Designing an antibody against a Lactobacillus transcriptional regulator

The target is a transcriptional regulator from Lactobacillus, or possibly one domain of it: MKRAVFLHIESILRGYPRMNDYIKQRLNNKYYSLDDDKAISVLIEQQMVVKNCLVNSTEEDQQLIDSLYFHHDPNKTIDGVAMDLNISRSSLFYKRNKFMEAIRRGLGW

The starting antibody Fv, numbered sequentially along each chain, is: VH: QVQLQQSDAELVKPGASVKISCKASGYTFTDYAIHWAKQKPEQGLEWIGYIAPRSGNTKYNEKFKGKATLTADKSSSTAYMQLNSLTSEDSAVYFCKRFIPDHWGQGTTLTVSS VL: DIQMTQSPASLSVSVGETVTITCRASENIIHELAWYQQKQGKSPQLLVYAASLLADGVPSRFSGSGSGTQYSLKINSLQSEDFGSYYCQHDDIESQTFGGGTRLEIK

Predicted structure:
Amino acid sequence: MKRAVFLHIESILRGYPRMNDYIKQRLNNKYYSLDDDKAISVLIEQQMVVKNCLVNSTEEDQQLIDSLYFHHDPNKTIDGVAMDLNISRSSLFYKRNKFMEAIRRGLGW
Amino acid sequence: QVQLQQSDAELVKPGASVKISCKASGYTFTDYAIHWAKQKPEQGLEWIGYIAPRSGNTKYNEKFKGKATLTADKSSSTAYMQLNSLTSEDSAVYFCKRFIPDHWGQGTTLTVSS
Amino acid sequence: DIQMTQSPASLSVSVGETVTITCRASENIIHELAWYQQKQGKSPQLLVYAASLLADGVPSRFSGSGSGTQYSLKINSLQSEDFGSYYCQHDDIESQTFGGGTRLEIK
């Protein structure tokens, strides 16, 4: 996966918990436009892809994504996350990368 | 090019079981959940549940727990729904549907007659 | 469990009229609402997603609106091909419930 694509998917995952708020802001825009329609379509597609990839993942892998992106503790290192989940650092990166590839395919990137 | 091809119509007796198939093509089967819905003639749609083929995770509408069993065969890119202990109330058209983007199978008519 | 209450159950209307179909969710579904059209003997076809966005190829006489628990589908200047059944759906992977449907018939 190209580095630029990987970083973009990380941005999507970090924003995922607030996607409903972003969609509401666009729907309630006083000057609603074609750009707002496109933005909502993109947000809905991204949200649906992330939800689908989450249900297609084990509970343990869902907890990993949650800890890395949805409820990230800025005081916790990667090693701390791996320890909390009782997995090796290398297993953590393998599982994360596998999830990121599923997102990329779902978005058609 | 995405297609969900369902198995042929079934005529079965009360008390029997049936297994309806939904064969996927034109995409990576293990990337998307497959949902199932029931529609009786001239009536509304009822959601049965889903299977996520990569994880094997399933979820069922409470009404269909014990009635329906959802499985997937990754090697054949096929989802299955088994319906047990059939009664006339199970006579319906059954659809499979891919979650995002929206793609529907053509439907499978099940007739349970005494 | 989310319940979707759709009304009316049926409408008898003439070509050229404007129709509104409503759908109420038992709890806030945050615009995760789709509208489908179904012709006799066919699979449902997506009209509207995210409460208000038209699916590709859907005529602009169709529009969706609403938020929270209350949503509507409006058909302006009804055409002969618009007769059939309509369904709302809470469209979330974890909860996909349909409204009871609305049969739209020619008067």

All structures and outcomes here come from computation, and no affinity has been measured.

What happens with heavy-chain p.Pro53Lys, at a CDR-H2 proline that only grazes target Asn56? The mutant ranks far lower than its parent, the best design so far, and cannot be placed reliably on the target. Proline restricts the backbone, so it may matter more for loop shape than for contact.

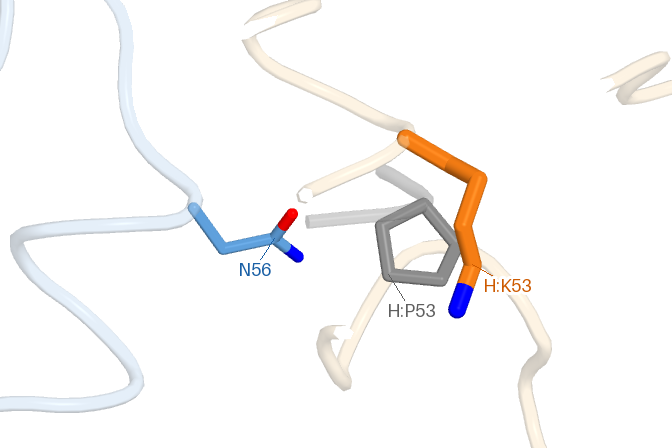
Heavy-chain p.Pro53Lys near target Asn56, with the old side chain gray, the new one orange and target residues blue. These views use one predicted model apiece and draw its polar contacts as dashes; the description keeps to bonds found in a majority of the models.

Next door, heavy-chain Ala52 rests against target Asn56. How does p.Ala52Asn fare? Predicted affinity falls sharply, and the binding mode becomes uncertain. A larger polar side chain may be hard to bury here without suitable hydrogen-bond partners.

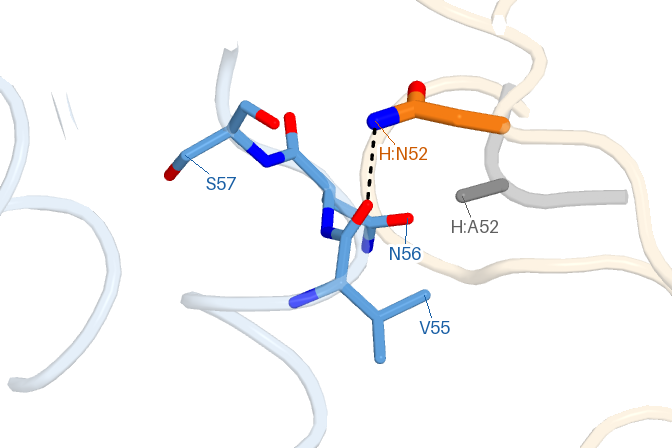
Heavy-chain p.Ala52Asn with target Val55, Asn56 and Ser57.

What about heavy-chain p.Asp31Asn with light-chain p.Ile30Val/p.Tyr49Phe/p.Ser52Trp? The aspartate has a backbone hydrogen bond to target Asn52 and a salt bridge to Arg105. The isoleucine brushes target Asn20 and Lys24, the tyrosine brushes Ser41, and the serine has no lasting contact. This mutant comes out far behind in the prediction. With no dependable pose, no single swap can be blamed.

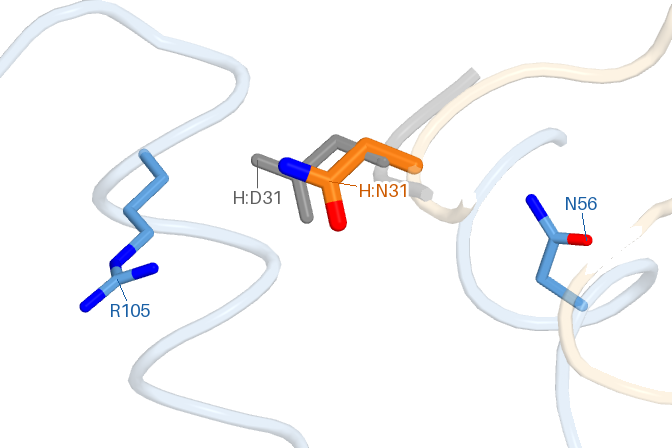
Heavy-chain p.Asp31Asn with target Asn56 and Arg105.

Heavy-chain Asn57 hydrogen-bonds to the backbone of target Val55 and Ser57. What does p.Asn57Gly do? It gives a poorer predicted binder. Glycine makes no steady contact, heavy-chain Ser55 loses its packing, and heavy-chain Ala33 loses its bond to target Asn52. The asparagine probably anchors CDR-H2 where the target helix ends.

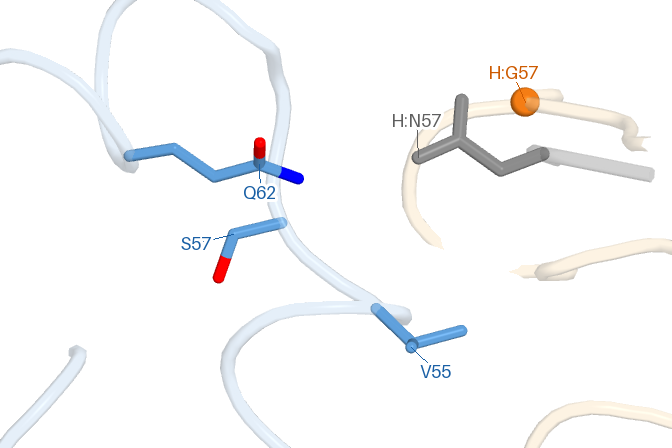
Heavy-chain p.Asn57Gly with target Val55, Ser57 and Gln62.

How does heavy-chain p.Tyr50Glu fare, replacing a CDR-H2 ring that lies against target Val55? It is computed to be strongly unfavorable. Glutamate hardly reaches the valine, and a charge is probably a poor substitute for aromatic cover over a nonpolar patch.

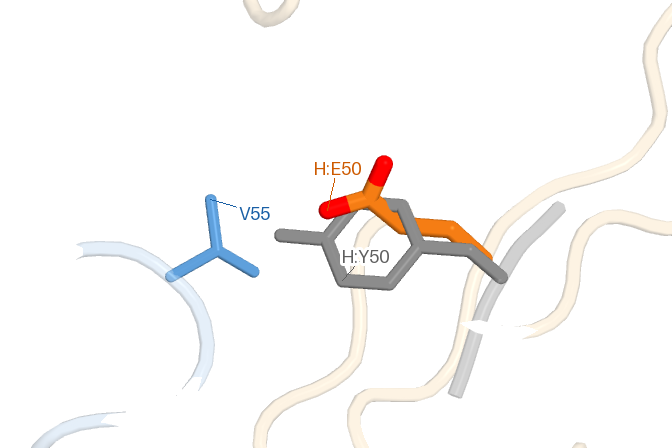
Heavy-chain p.Tyr50Glu with target Val55.

What follows from heavy-chain p.Tyr50Ser/p.Ser55Asp/p.Ile100Thr with light-chain p.Tyr49Ala? On the heavy chain, Tyr50 covers target Val55, Ser55 bonds to Val55 and Asn56, and Ile100 meets Met48 and Val49. The light-chain tyrosine skims target Ser41. The mutant ranks far lower, without a trustworthy pose. Lost nonpolar surface is a plausible cause, but the swaps cannot be separated.

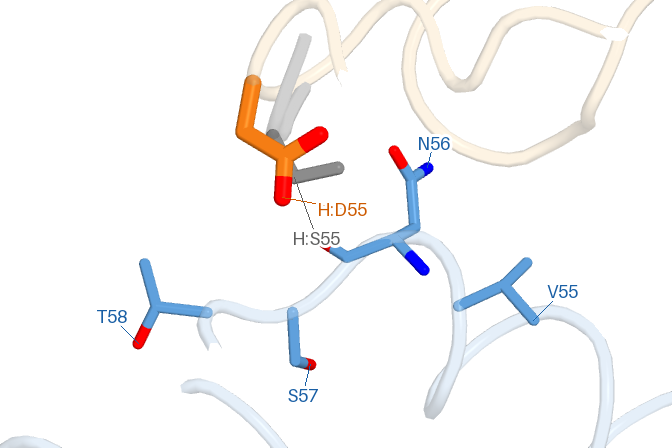
Heavy-chain p.Ser55Asp, laid onto the parent's pose, with target Val55, Asn56, Ser57 and Thr58.

What does heavy-chain p.Asp31Val do to the CDR-H1 position that bonds to target Asn52 and pairs with Arg105? Predicted affinity is about unchanged. Valine keeps the backbone bond and leans on target Ala102, while heavy-chain Tyr32 engages target Gly106 and heavy-chain Arg54 pairs with target Asp61. These gains may offset the lost salt bridge. The parent stays.

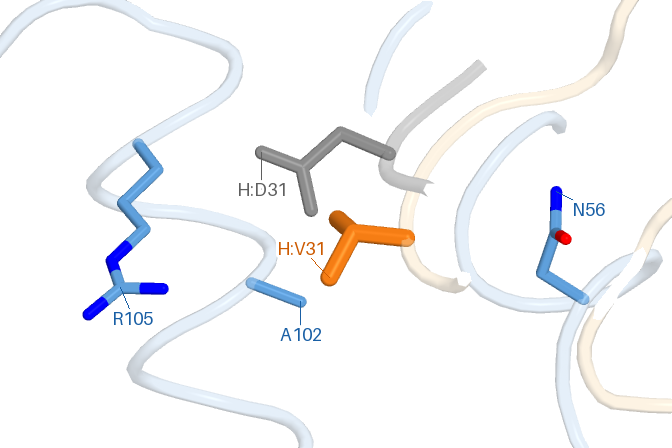
Heavy-chain p.Asp31Val with target Asn56, Ala102 and Arg105.

Heavy-chain Thr28, in the same loop, has no persistent target contact. What comes of p.Thr28Ile? The mutant is a much better predicted binder and becomes the parent. Isoleucine settles against target Arg105, probably using the nonpolar stretch of the arginine side chain. Packing also grows elsewhere, although heavy-chain Thr30 loses a backbone bond to target Asn56.

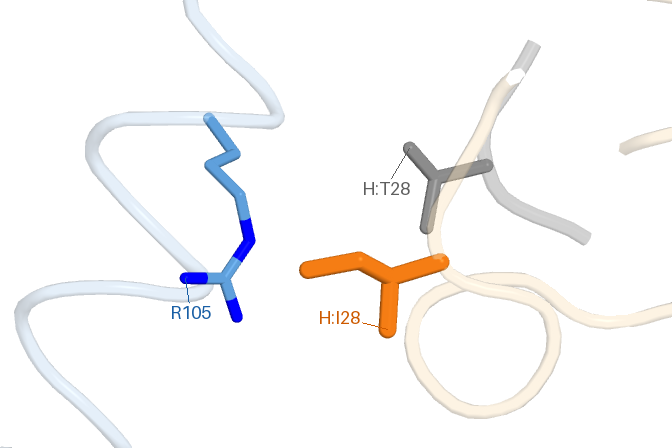
Heavy-chain p.Thr28Ile with target Arg105.

In CDR-L1, light-chain Glu32 touches target Ile44 and forms a salt bridge with Lys51. How does p.Glu32Leu compare? Predicted affinity rises, and the swap is carried forward. Leucine meets target Met48, while light-chain Ile30 and His31 gain packing against target Asn20, Lys24 and Leu27. This site appears to value nonpolar contact above an ion pair.

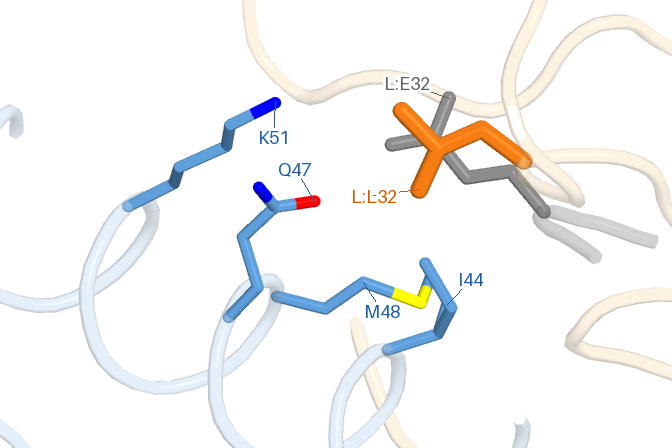
Light-chain p.Glu32Leu with target Ile44, Gln47, Met48 and Lys51.

What about heavy-chain p.Tyr32Gln with light-chain p.Asn28Trp/p.Ile30Tyr/p.Ala50Leu? The tyrosine skims target Asn52, Asn56, Arg105 and Gly106, and the asparagine skims Lys24. The isoleucine lies against target Asn20, Ile23 and Lys24, and the alanine against Ile44. The mutant ranks far lower. The enlarged light-chain residues all find contacts, but heavy-chain Ala33 and Ser55 lose hydrogen bonds to target Asn52 and Val55. The combined bulk may shift the antibody.

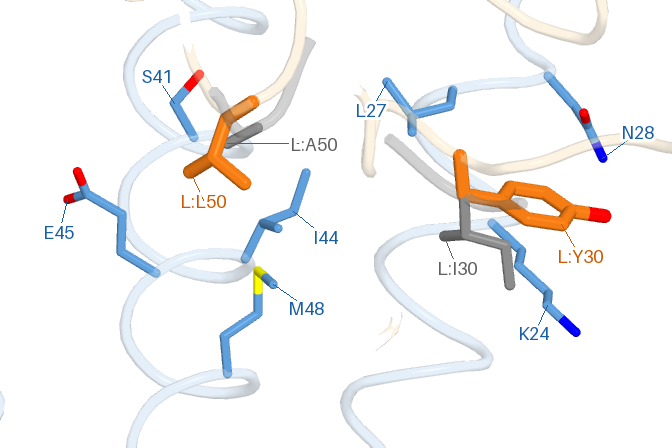
Light-chain p.Ile30Tyr/p.Ala50Leu with target Lys24, Leu27, Asn28, Ser41, Ile44, Glu45 and Met48.

Light-chain Leu32 now sits against target Met48. What does p.Leu32Asp bring? Predicted affinity falls steeply. Aspartate forms a salt bridge with target Lys51, but the Met48 contact goes, and heavy-chain Phe99 loses its packing too. As with glutamate, the ion pair seems worth less than nonpolar cover.

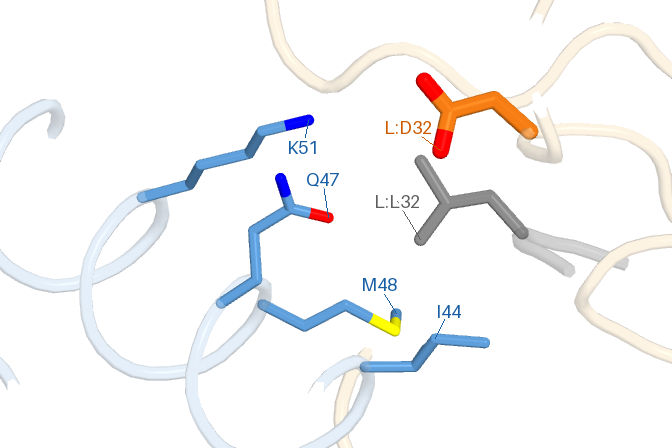
Light-chain p.Leu32Asp with target Ile44, Gln47, Met48 and Lys51.

How does heavy-chain p.Tyr32Leu/p.Ala52Met/p.Pro53Tyr fare alongside light-chain p.Leu32Tyr? The old tyrosine and proline touch the target lightly around Asn56, the alanine meets target Val55 and Asn56, and the leucine meets Met48. The mutant comes out behind in the prediction. The new light-chain tyrosine contacts target Ile44 and Met48 and hydrogen-bonds to Gln47 and Lys51, but heavy-chain Asp31 loses a backbone bond and light-chain Ile30 loses packing. Which swap is responsible remains open.

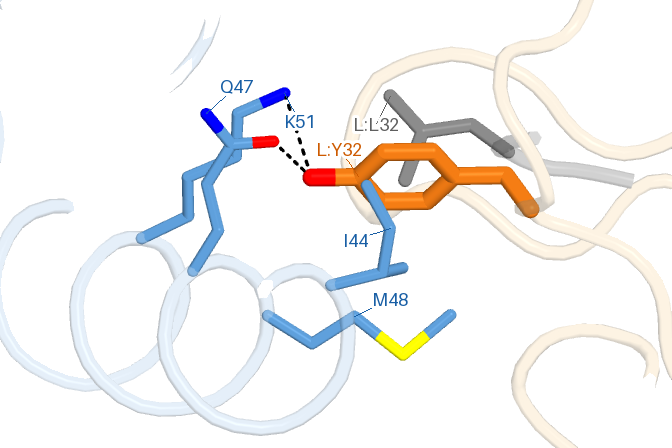
Light-chain p.Leu32Tyr with target Ile44, Gln47, Met48 and Lys51.

In CDR-H3, heavy-chain Phe99 presses against target Met48 and Asn52. What is the effect of p.Phe99Tyr? The ranking holds about level, and the parent stays. Tyrosine makes the same contacts, suggesting that the ring does the work.

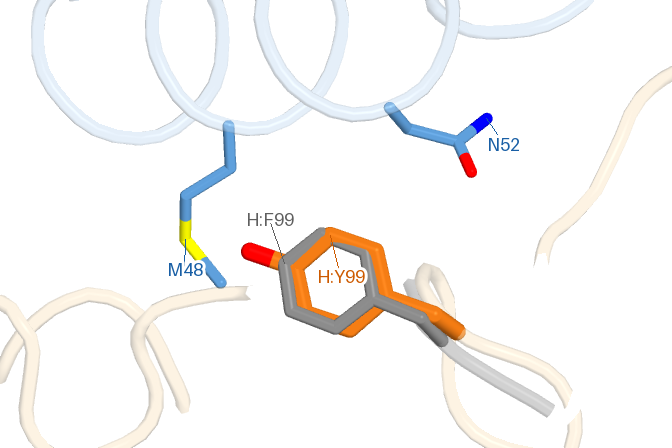
Heavy-chain p.Phe99Tyr with target Met48 and Asn52.

Its neighbor, heavy-chain Ile100, also meets target Met48. What about p.Ile100Pro? Predicted affinity hardly moves, so isoleucine stays. Proline keeps that contact and takes over packing against target Asn52 from heavy-chain Phe99. Either nonpolar shape seems to serve.

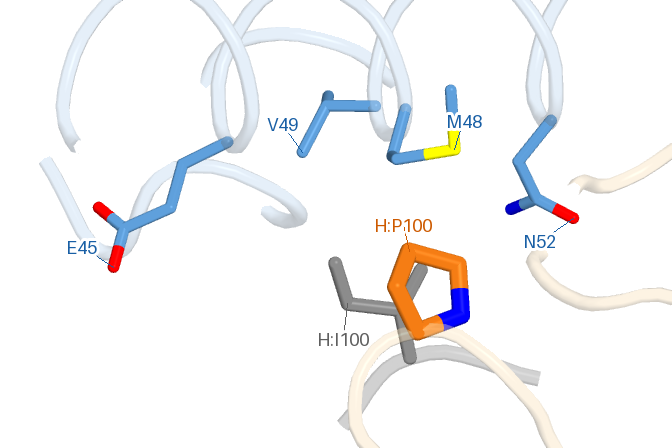
Heavy-chain p.Ile100Pro with target Glu45, Met48, Val49 and Asn52.

And heavy-chain p.Ile100Glu, at the same contact with target Met48? This mutant is a far poorer predicted binder. Glutamate makes no lasting contact, and both the heavy-chain Ala33 bond to target Asn52 and the light-chain Asp92 salt bridge to target Lys51 disappear. An acid probably suits neither the methionine nor nearby target Glu45.

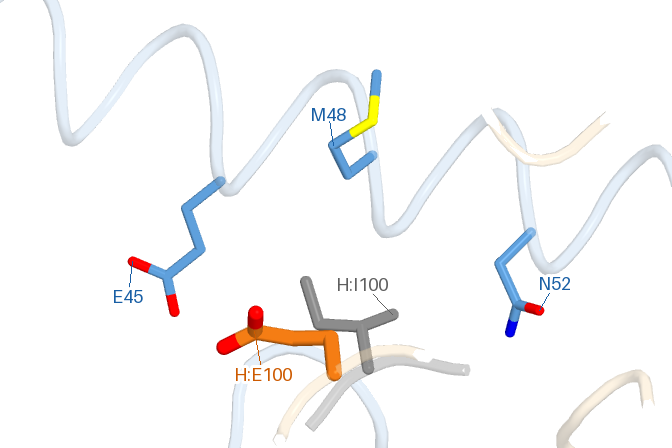
Heavy-chain p.Ile100Glu with target Glu45, Met48 and Asn52.

Heavy-chain Tyr32 only brushes target Asn52, Asn56, Arg105 and Gly106. What does p.Tyr32Asn do? It is computed to be roughly neutral and is not kept. Asparagine gains a hydrogen bond to target Asn52, which may merely balance the ring's loose contacts.

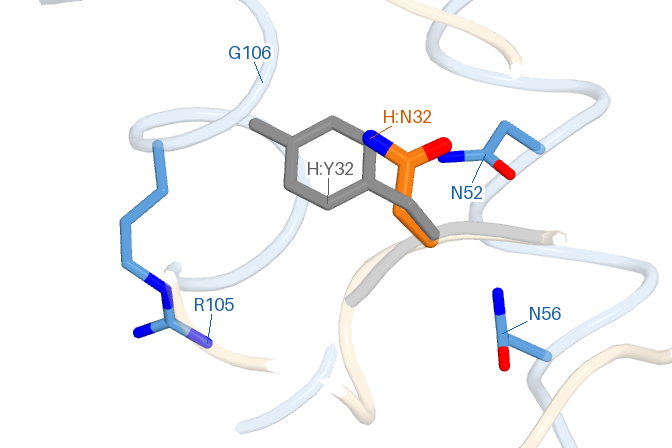
Heavy-chain p.Tyr32Asn with target Asn52, Asn56, Arg105 and Gly106.

Heavy-chain Asp31 now has backbone bonds to target Asn52 and Asn56, plus its salt bridge to Arg105. How does p.Asp31Lys fare? The mutant ranks far lower, and its placement is unresolved. Since valine is tolerated on an earlier parent, repulsion from target Arg105 is a likelier cause than the missing salt bridge alone.

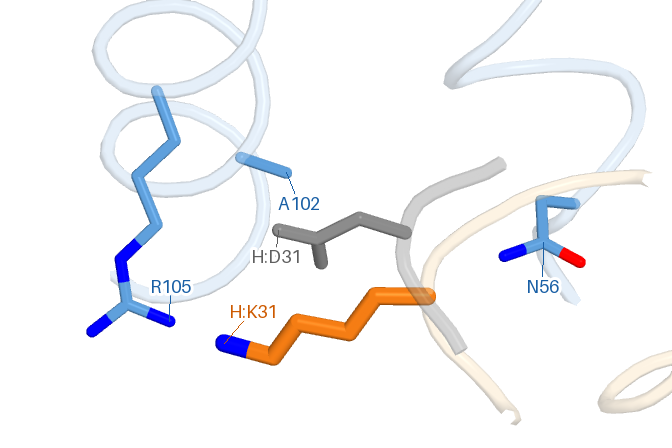
Heavy-chain p.Asp31Lys with target Asn56, Ala102 and Arg105.

What comes of heavy-chain p.Ala33Val/p.Phe99Tyr with light-chain p.His31Lys/p.Ile93Val? The alanine's backbone bonds to target Asn52, and the phenylalanine meets Met48 and Asn52. The histidine lies against target Leu27, Ile40 and Ile44, and the isoleucine against Lys51 and Val55. The mutant comes out ahead in the prediction and becomes the parent. All these contacts persist, while heavy-chain Val33 adds packing against target Val55 and heavy-chain Ile100 against target Asn52. Closer packing may explain the gain, but only p.Phe99Tyr has been tried alone, with little effect.

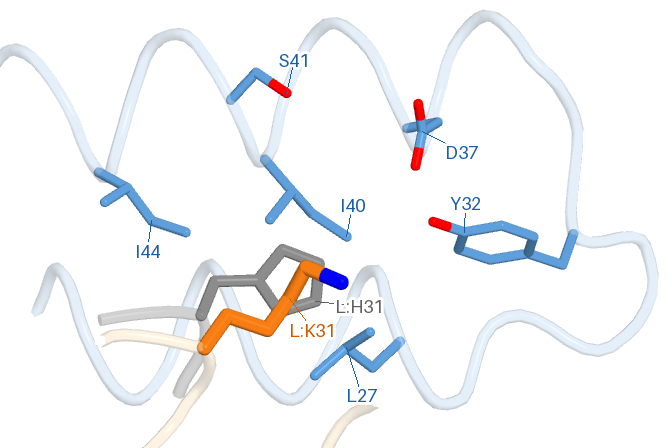
Light-chain p.His31Lys with target Leu27, Tyr32, Asp37, Ile40, Ser41 and Ile44.

The best design carries heavy-chain p.Thr28Ile/p.Ala33Val/p.Phe99Tyr and light-chain p.His31Lys/p.Glu32Leu/p.Ile93Val. It ranks far higher than the start, with a confidently predicted interface. Its sequence is: VH: QVQLQQSDAELVKPGASVKISCKASGYIFTDYVIHWAKQKPEQGLEWIGYIAPRSGNTKYNEKFKGKATLTADKSSSTAYMQLNSLTSEDSAVYFCKRYIPDHWGQGTTLTVSS VL: DIQMTQSPASLSVSVGETVTITCRASENIIKLLAWYQQKQGKSPQLLVYAASLLADGVPSRFSGSGSGTQYSLKINSLQSEDFGSYYCQHDDVESQTFGGGTRLEIK

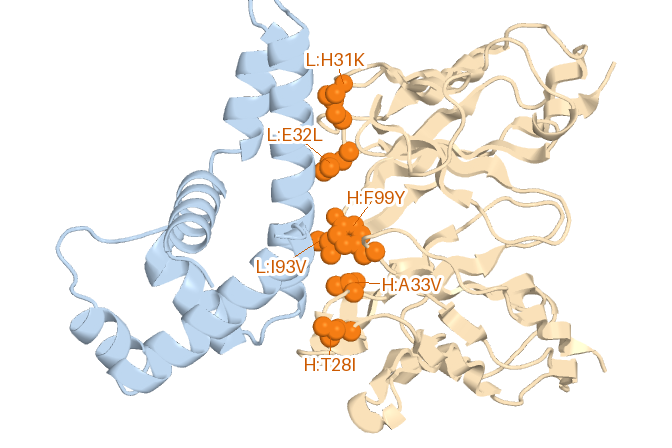
The whole final complex, with the target pale blue, the binder pale orange and side chains that differ from the start shown as orange spheres.

For this target, the predictions favor nonpolar cover along the helix bearing Ile44, Met48 and Val55. That means aromatic rings at heavy-chain 50 and 99 and a nonpolar residue at heavy-chain 100, with valines fitting at heavy-chain 33 and light-chain 93. Isoleucine at heavy-chain 28 and leucine at light-chain 32 are each favored as single swaps, although their direct contacts are not evident in the final model. Light-chain Ile30 and Lys31 extend the packing toward target Ile23 and Leu27.

The predictions also favor keeping the polar anchors: CDR-H1 backbone bonds to target Asn52 and Asn56, heavy-chain Ser55 and Asn57 against the target backbone, and light-chain Asp92 beside target Lys51. Heavy-chain Ala52 and Pro53 are best left alone, whereas heavy-chain 32 tolerates asparagine. The choices to avoid are acids at heavy-chain 50 and 100 or light-chain 32, lysine at heavy-chain 31 near target Arg105, and glycine at heavy-chain 57.